Client: This site mixes exposed hydrophobic side chains with acidic and basic ones, so a binder must cover the former without burying the latter unpaired. How does a nanobody manage that on a bacterial DUF2188 domain-containing protein?

Target: MEIVEIHSRDFWFKIVEFLQQNWALINVDESHKATIYFISDTSKVFDKITYSSKDEARNALRRNGFRRFAEDKEAQKFIDPPRPPYKIGNHPNGPRSSSGKFWLS

Starting nanobody: EVQLVESGGGLVQTGDSLRLSCAASGSVSISSNTAWFRQAPGKQRELVARVLASGRENYADFAKVRFTISRDTAKQTVYLQMSSLRPEDTAVYYCAVYEDFYKYWGQGTQVTVSS

Backbone model:
Amino acid sequence: MEIVEIHSRDFWFKIVEFLQQNWALINVDESHKATIYFISDTSKVFDKITYSSKDEARNALRRNGFRRFAEDKEAQKFIDPPRPPYKIGNHPNGPRSSSGKFWLS
Amino acid sequence: EVQLVESGGGLVQTGDSLRLSCAASGSVSISSNTAWFRQAPGKQRELVARVLASGRENYADFAKVRFTISRDTAKQTVYLQMSSLRPEDTAVYYCAVYEDFYKYWGQGTQVTVSS
């Protein structure tokens, strides 16, 4: 599987159900564009979305129910973020889903 | 094709110990998020214990002292070690594995604890 290079470790997360969390990391390029990489509990990158800035990417994550892991002391007691390496994963049904059924841009 | 098969249940007495096994076959990895649930007659299915892909373990309050979840990835098997069993532990015990957007359940194994 192809490795995805993601330098940030400032995880965002959403609890989808008891045994599933969706994770996210934001990577900012030299042009200040920000790509959100969505990562499964088994370190597979299953989707990505690019925004024109880090602030816009953060706002999109919040709008879609993601929280910053470093700021959620209760979550830190029960779940752990996925560890590298992060590898391209296959979504089982073709249509991408980054935070559930619908993504609010 | 993926199957989860629980075993190790049976009739035991109050105070006994019992180890349940959940054998995974096919392409599923028990290195994913894995849990044991139980369901007593007339009650809703409830969490007993889980072990996350990270290795972190979580237990229901009734299980914290008496039960231990573990797994052996080489054998593709998840275990629930139960000790100090009580009549209220009588239930069908199910294992579950959640991998890459699929949740898999076993068929269950009956545990009956007599007074």

Consultant: Every structure and binding verdict here is computed, not measured. Numbering is sequential along each chain, not an antibody scheme. Initially, the binder's Phe37, Leu47 and Arg50 cover target Phe18, while CDR2 meets target Gln76 to Asp80 and CDR3 reaches from Glu17 to Pro92.

Client: Does Y98R make the binder less effective?

Consultant: Yes, far less, by prediction. In CDR3, Tyr98 rests on target Leu19 and hydrogen-bonds to Gln20. Arginine replaces that ring with a flexible, charged chain, and no reliable pose emerges to explain the loss.

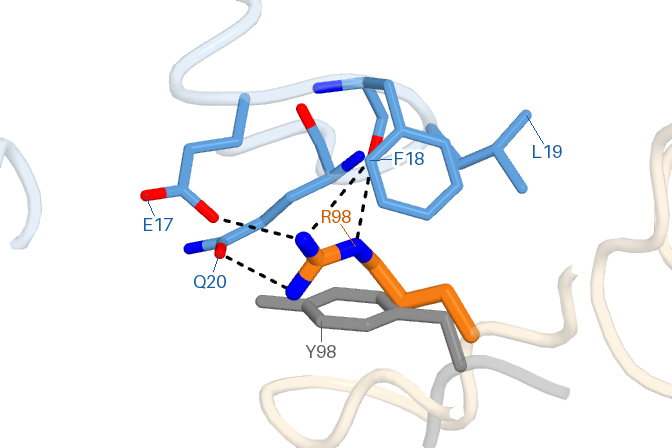
Y98R near target Glu17, Leu19 and Gln20, with the old side chain gray, the new one orange and target residues blue. Throughout, dashed lines are the polar contacts of just the one model drawn; only those that persist from model to model count as bonds in the text.

Client: Does Y98R/Y102E bind better or worse than the parent sequence?

Consultant: Neither; predicted binding is about the same. Arg98 retains the tyrosine's contacts and adds a salt bridge to target Glu17, while Glu102 largely gives up Tyr102's packing on target Pro92. Y102E thus offsets the arginine's penalty, perhaps by balancing CDR3's charge. The parent sequence stays.

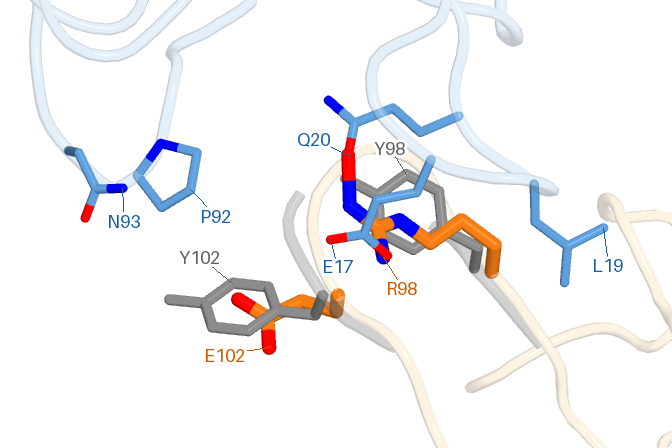
Y98R/Y102E with target Glu17, Leu19, Gln20 and Pro92.

Client: How do you rate E57K?

Consultant: Most likely neutral in the model, and not adopted. Neither side chain at this CDR2 position makes lasting target contact, which probably explains why charge reversal is tolerated.

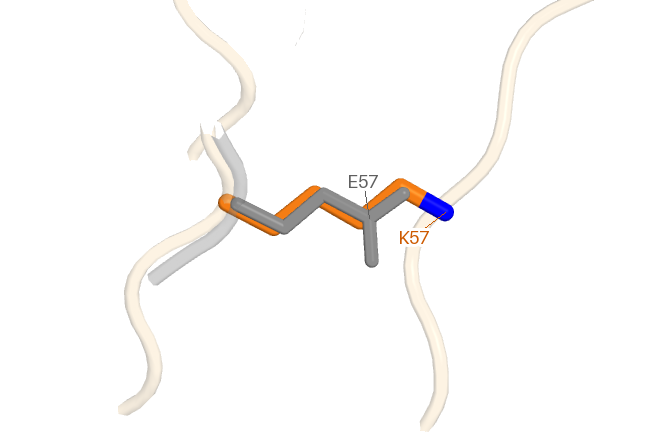
E57K, with no target residue near enough to draw.

Client: L52D/Y98N: keep, cut or indifferent?

Consultant: Cut; predicted binding falls sharply, with no dependable pose. Leu52 in CDR2 covers target Ile79, and Tyr98 covers Leu19. Small polar residues should suit both hydrophobic partners poorly, though the blame cannot be divided.

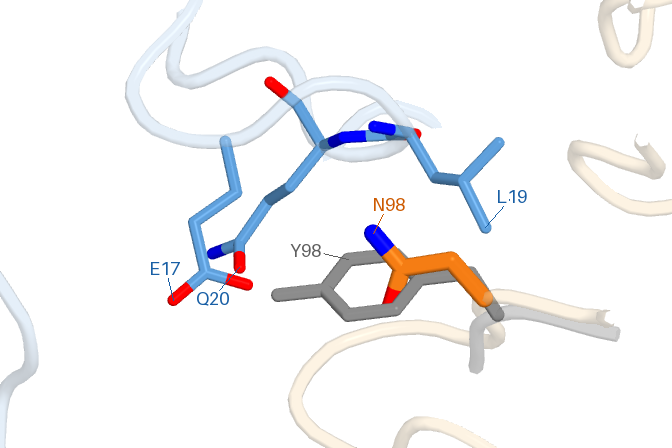
Y98N, from L52D/Y98N, with target Glu17, Leu19 and Gln20.

Client: Could S54N/R56A give a tighter hold?

Consultant: No, a much looser one is predicted, and the placement is uncertain. Ser54 hydrogen-bonds to target Asp80. Arg56 forms a salt bridge with that aspartate, lies against Phe78 and hydrogen-bonds to the Gln76 and Lys77 backbone. Alanine cannot supply those bonds, although Asn54 may also hurt.

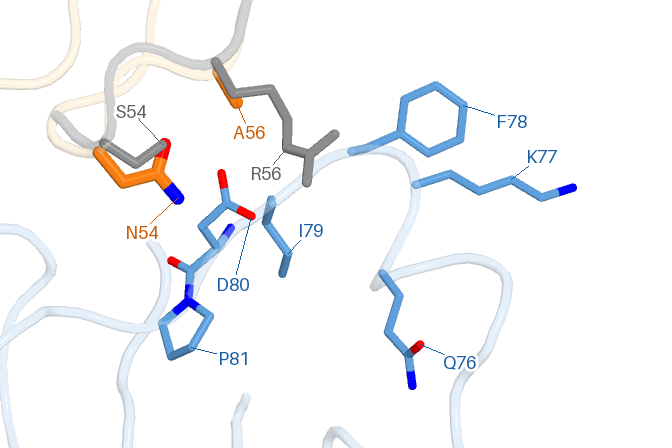
S54N/R56A laid onto the earlier pose, beside target Gln76 to Pro81.

Client: Is binding lost with R56Y?

Consultant: Yes, predicted binding declines steeply, leaving no convincing pose. Tyrosine could plausibly pack on target Phe78, but lacks arginine's charge for Asp80 and its multiple hydrogen-bond donors.

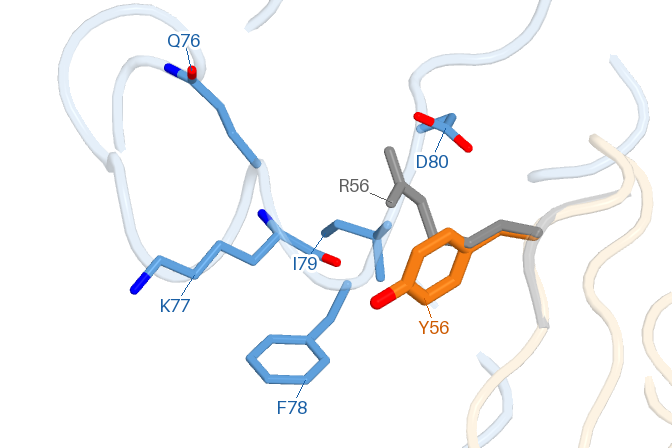
R56Y laid onto the earlier pose, beside target Gln76 to Asp80.

Client: Does S29D/R56K make the binder less effective?

Consultant: Yes, the prediction is worse, though less drastically, and the pose is unresolved. Ser29 in CDR1 has no regular target partner. Lysine preserves the charge at 56, so arginine's branched guanidinium group may matter too, but Asp29 could contribute.

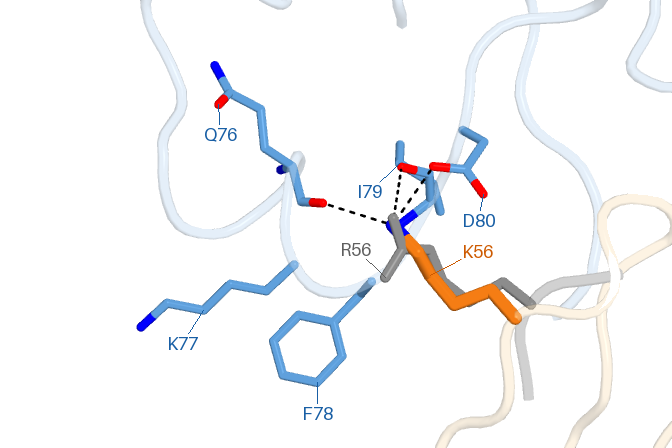
R56K, from S29D/R56K, with target Gln76 to Asp80.

Client: I'm considering ordering F101I. Better or worse?

Consultant: Much worse, by prediction, without a trustworthy pose. Phe101 in CDR3 nestles against target Phe46, His91 and Pro92. Aromatic and proline rings pack well against a flat face, which isoleucine presumably cannot imitate.

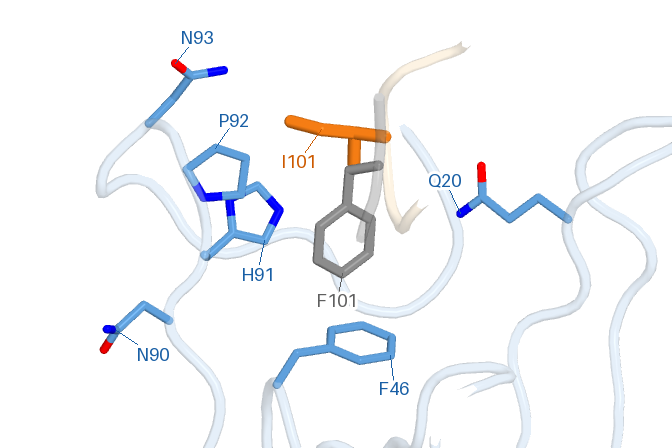
F101I laid onto the earlier pose, near target Phe46, His91 and Pro92.

Client: Rate A53I/E99D.

Consultant: Most likely beneficial in the model, so it becomes the parent sequence. Ala53 in CDR2 only grazes target Asp41, whereas Ile53 packs on Thr42. Binder Arg56 gains packing on target Lys77, while Asn33 loses its hydrogen bond to Asp41. CDR3 position 99 makes no persistent contact either way. The added packing may help, but neither mutation is isolated.

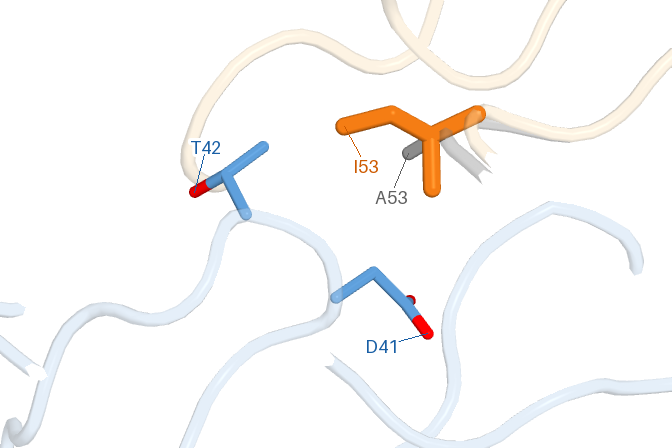
A53I, from A53I/E99D, with target Asp41 and Thr42.

Client: What's your call on N33Y/L52I?

Consultant: Cut; predicted binding is far weaker and no pose is secure. Asn33 in CDR1 hydrogen-bonds to the backbone of target Leu19, where tyrosine may be too bulky. Isoleucine's earlier branching could also disturb Leu52's fit against target Ile79.

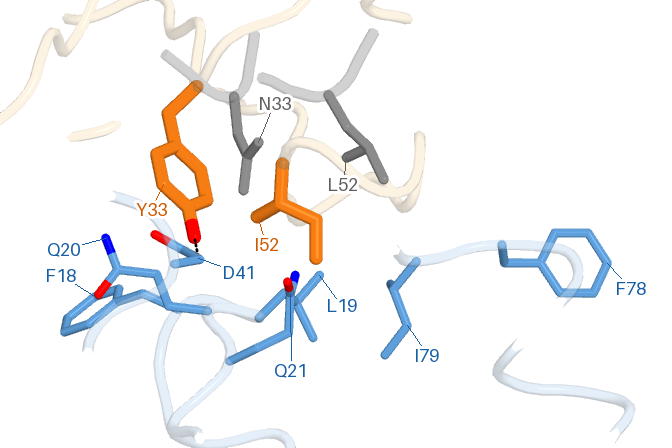
N33Y/L52I with target Leu19, Asp41 and Ile79.

Client: Could Y98R tighten the hold of this parent sequence?

Consultant: No, the predicted hold is again far looser. Tyr98's contacts with target Leu19 and Gln20 give way to no well-defined pose, so A53I/E99D does not accommodate the arginine.

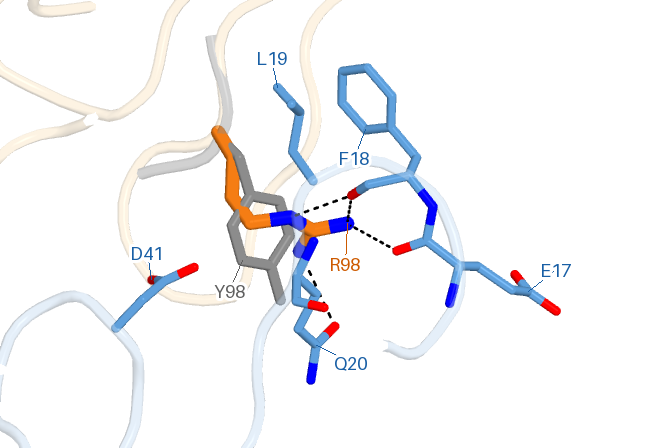
Y98R with target Glu17, Leu19, Gln20 and Asp41.

Client: Is binding lost with I53V?

Consultant: No, a gain is predicted, and Val53 enters the parent sequence. Packing shifts from target Thr42 to Asp41. Binder Asn33 regains its bond to Asp41, and Asp100 adds contacts with target Ser40 and the Thr42 backbone, although Arg56 stops packing on Lys77. One carbon fewer seems to let neighboring polar groups settle.

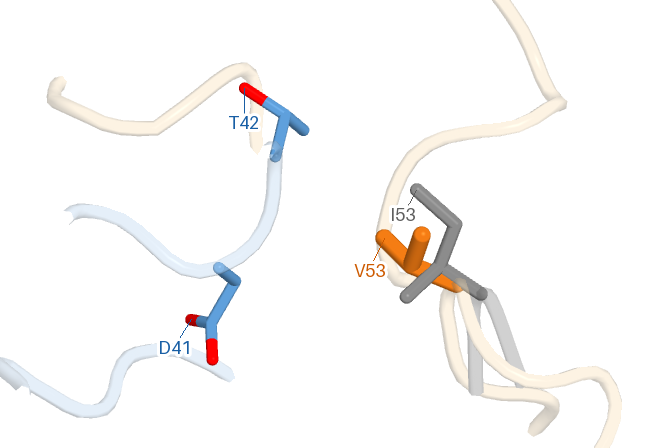
I53V with target Asp41 and Thr42.

Client: Does N58V make the binder less effective?

Consultant: Yes, much less in the model. Asn58 in CDR2 merely brushes target Phe78, and valine packs against it. Despite some new contacts elsewhere, binder Asn33 loses packing on Leu19 and its bond to Asp41, and Arg50 loses packing on Phe18. The local gain apparently shifts the binder off more valuable contacts.

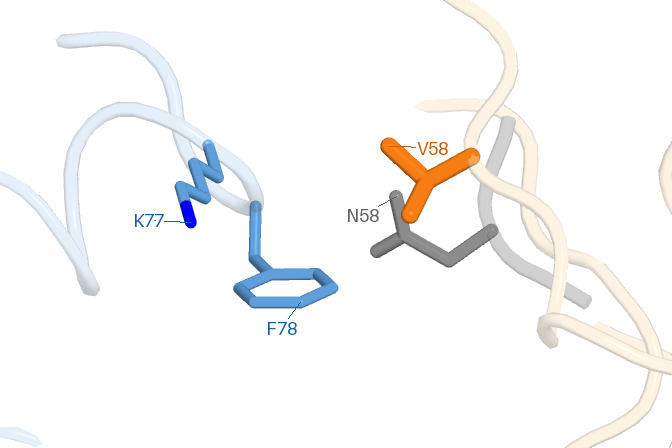
N58V with target Lys77 and Phe78.

Client: Is R56L/K103R better or worse?

Consultant: Far worse, by prediction. Leu56 rests on target Ile79 and Asp80, without arginine's salt bridge or backbone bonds. Arg103 in CDR3 keeps Lys103's salt bridge to target Glu17 but not its packing. Given R56Y, position 56 is the likelier cause.

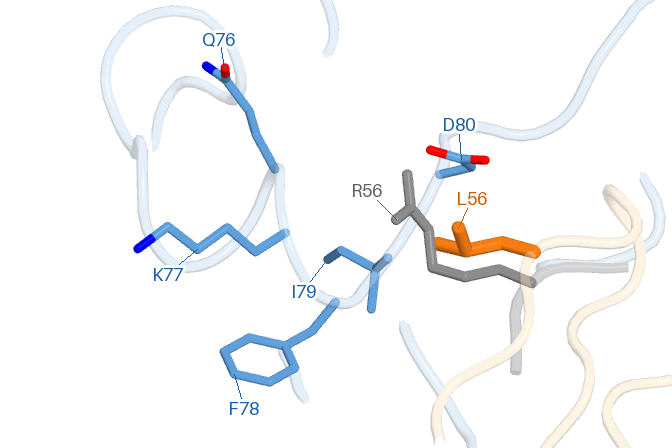
R56L, from R56L/K103R, with target Gln76 to Asp80.

Client: How does A35P rate?

Consultant: Most likely very harmful in the model, with no credible pose. Ala35, at the end of CDR1, sits against target Leu19. Proline lacks a backbone NH and may distort the strand supporting that contact.

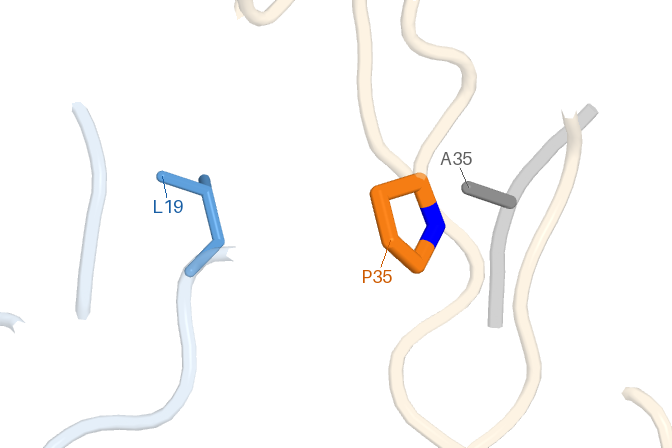
A35P with target Leu19.

Client: Keep or cut V53K/D100N?

Consultant: Cut; predicted binding worsens greatly and the pose is undetermined. Asp100 in CDR3 hydrogen-bonds to target Ser40 and Thr42 and pairs with Lys44; asparagine removes its charge. Lysine might attract target Asp41, yet be too long for Val53's place. Either could be responsible.

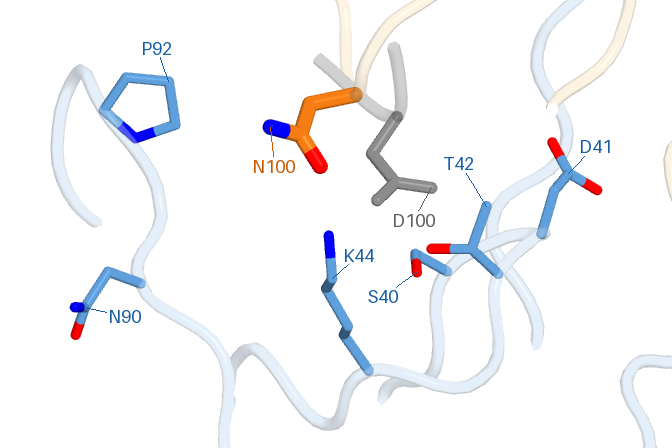
D100N, from V53K/D100N, laid onto the earlier pose near target Ser40, Thr42 and Lys44.

Client: Could S32N/Y98R give a tighter hold?

Consultant: Yes, a tighter hold is predicted, and both mutations are kept. Arg98 forms a salt bridge with target Glu17 while still packing on Leu19 and bonding to Gln20. Binder Arg56 regains Lys77 packing, Asp100 loses some Ser40 and Thr42 contacts, and Phe101 leaves target Phe46. Position 32 in CDR1 only skims target Thr42, before and after. The contacts do not explain why arginine works here; Asn32, Val53 or both may allow it.

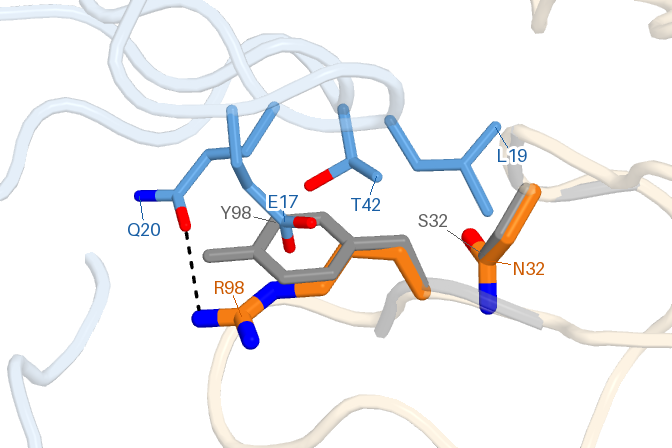
S32N/Y98R with target Glu17, Leu19, Gln20 and Thr42.

Client: Which design is best overall?

Consultant: That one, S32N/A53V/Y98R/E99D relative to the start. Its predicted binding is far better, with a confidently modelled interface.

Final nanobody: EVQLVESGGGLVQTGDSLRLSCAASGSVSISNNTAWFRQAPGKQRELVARVLVSGRENYADFAKVRFTISRDTAKQTVYLQMSSLRPEDTAVYYCAVRDDFYKYWGQGTQVTVSS

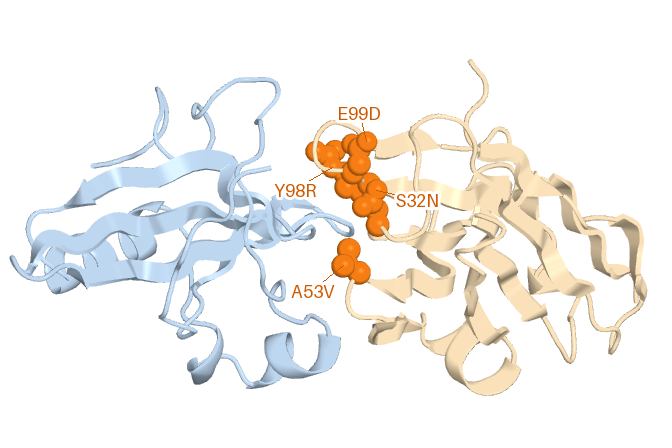
The final complex, with the target pale blue, the binder pale orange and side chains that differ from the start as orange spheres.

Client: What does this target want from a binder?

Consultant: The predictions favor covering target Phe18 and Leu19 with binder Phe37, Leu47, Arg50, Asn33 and a small Ala35. Along target Gln76 to Asp80, they favor Leu52 for packing, Ser54 for hydrogen bonding and especially Arg56, which combines charge with backbone bonds. Position 53 prefers compact valine to isoleucine. In CDR3, they favor acidic Asp100 at target Ser40 and Thr42, aromatic Phe101 against Pro92, and basic Lys103 at Glu17.

They argue against replacing Arg56 or Phe101, proline at 35, valine at 58 and, less certainly, bulk at 33 or acid at 52. Arg98 can add a second salt bridge to Glu17, but its predicted value depends on the surrounding sequence, so avoid introducing it alone.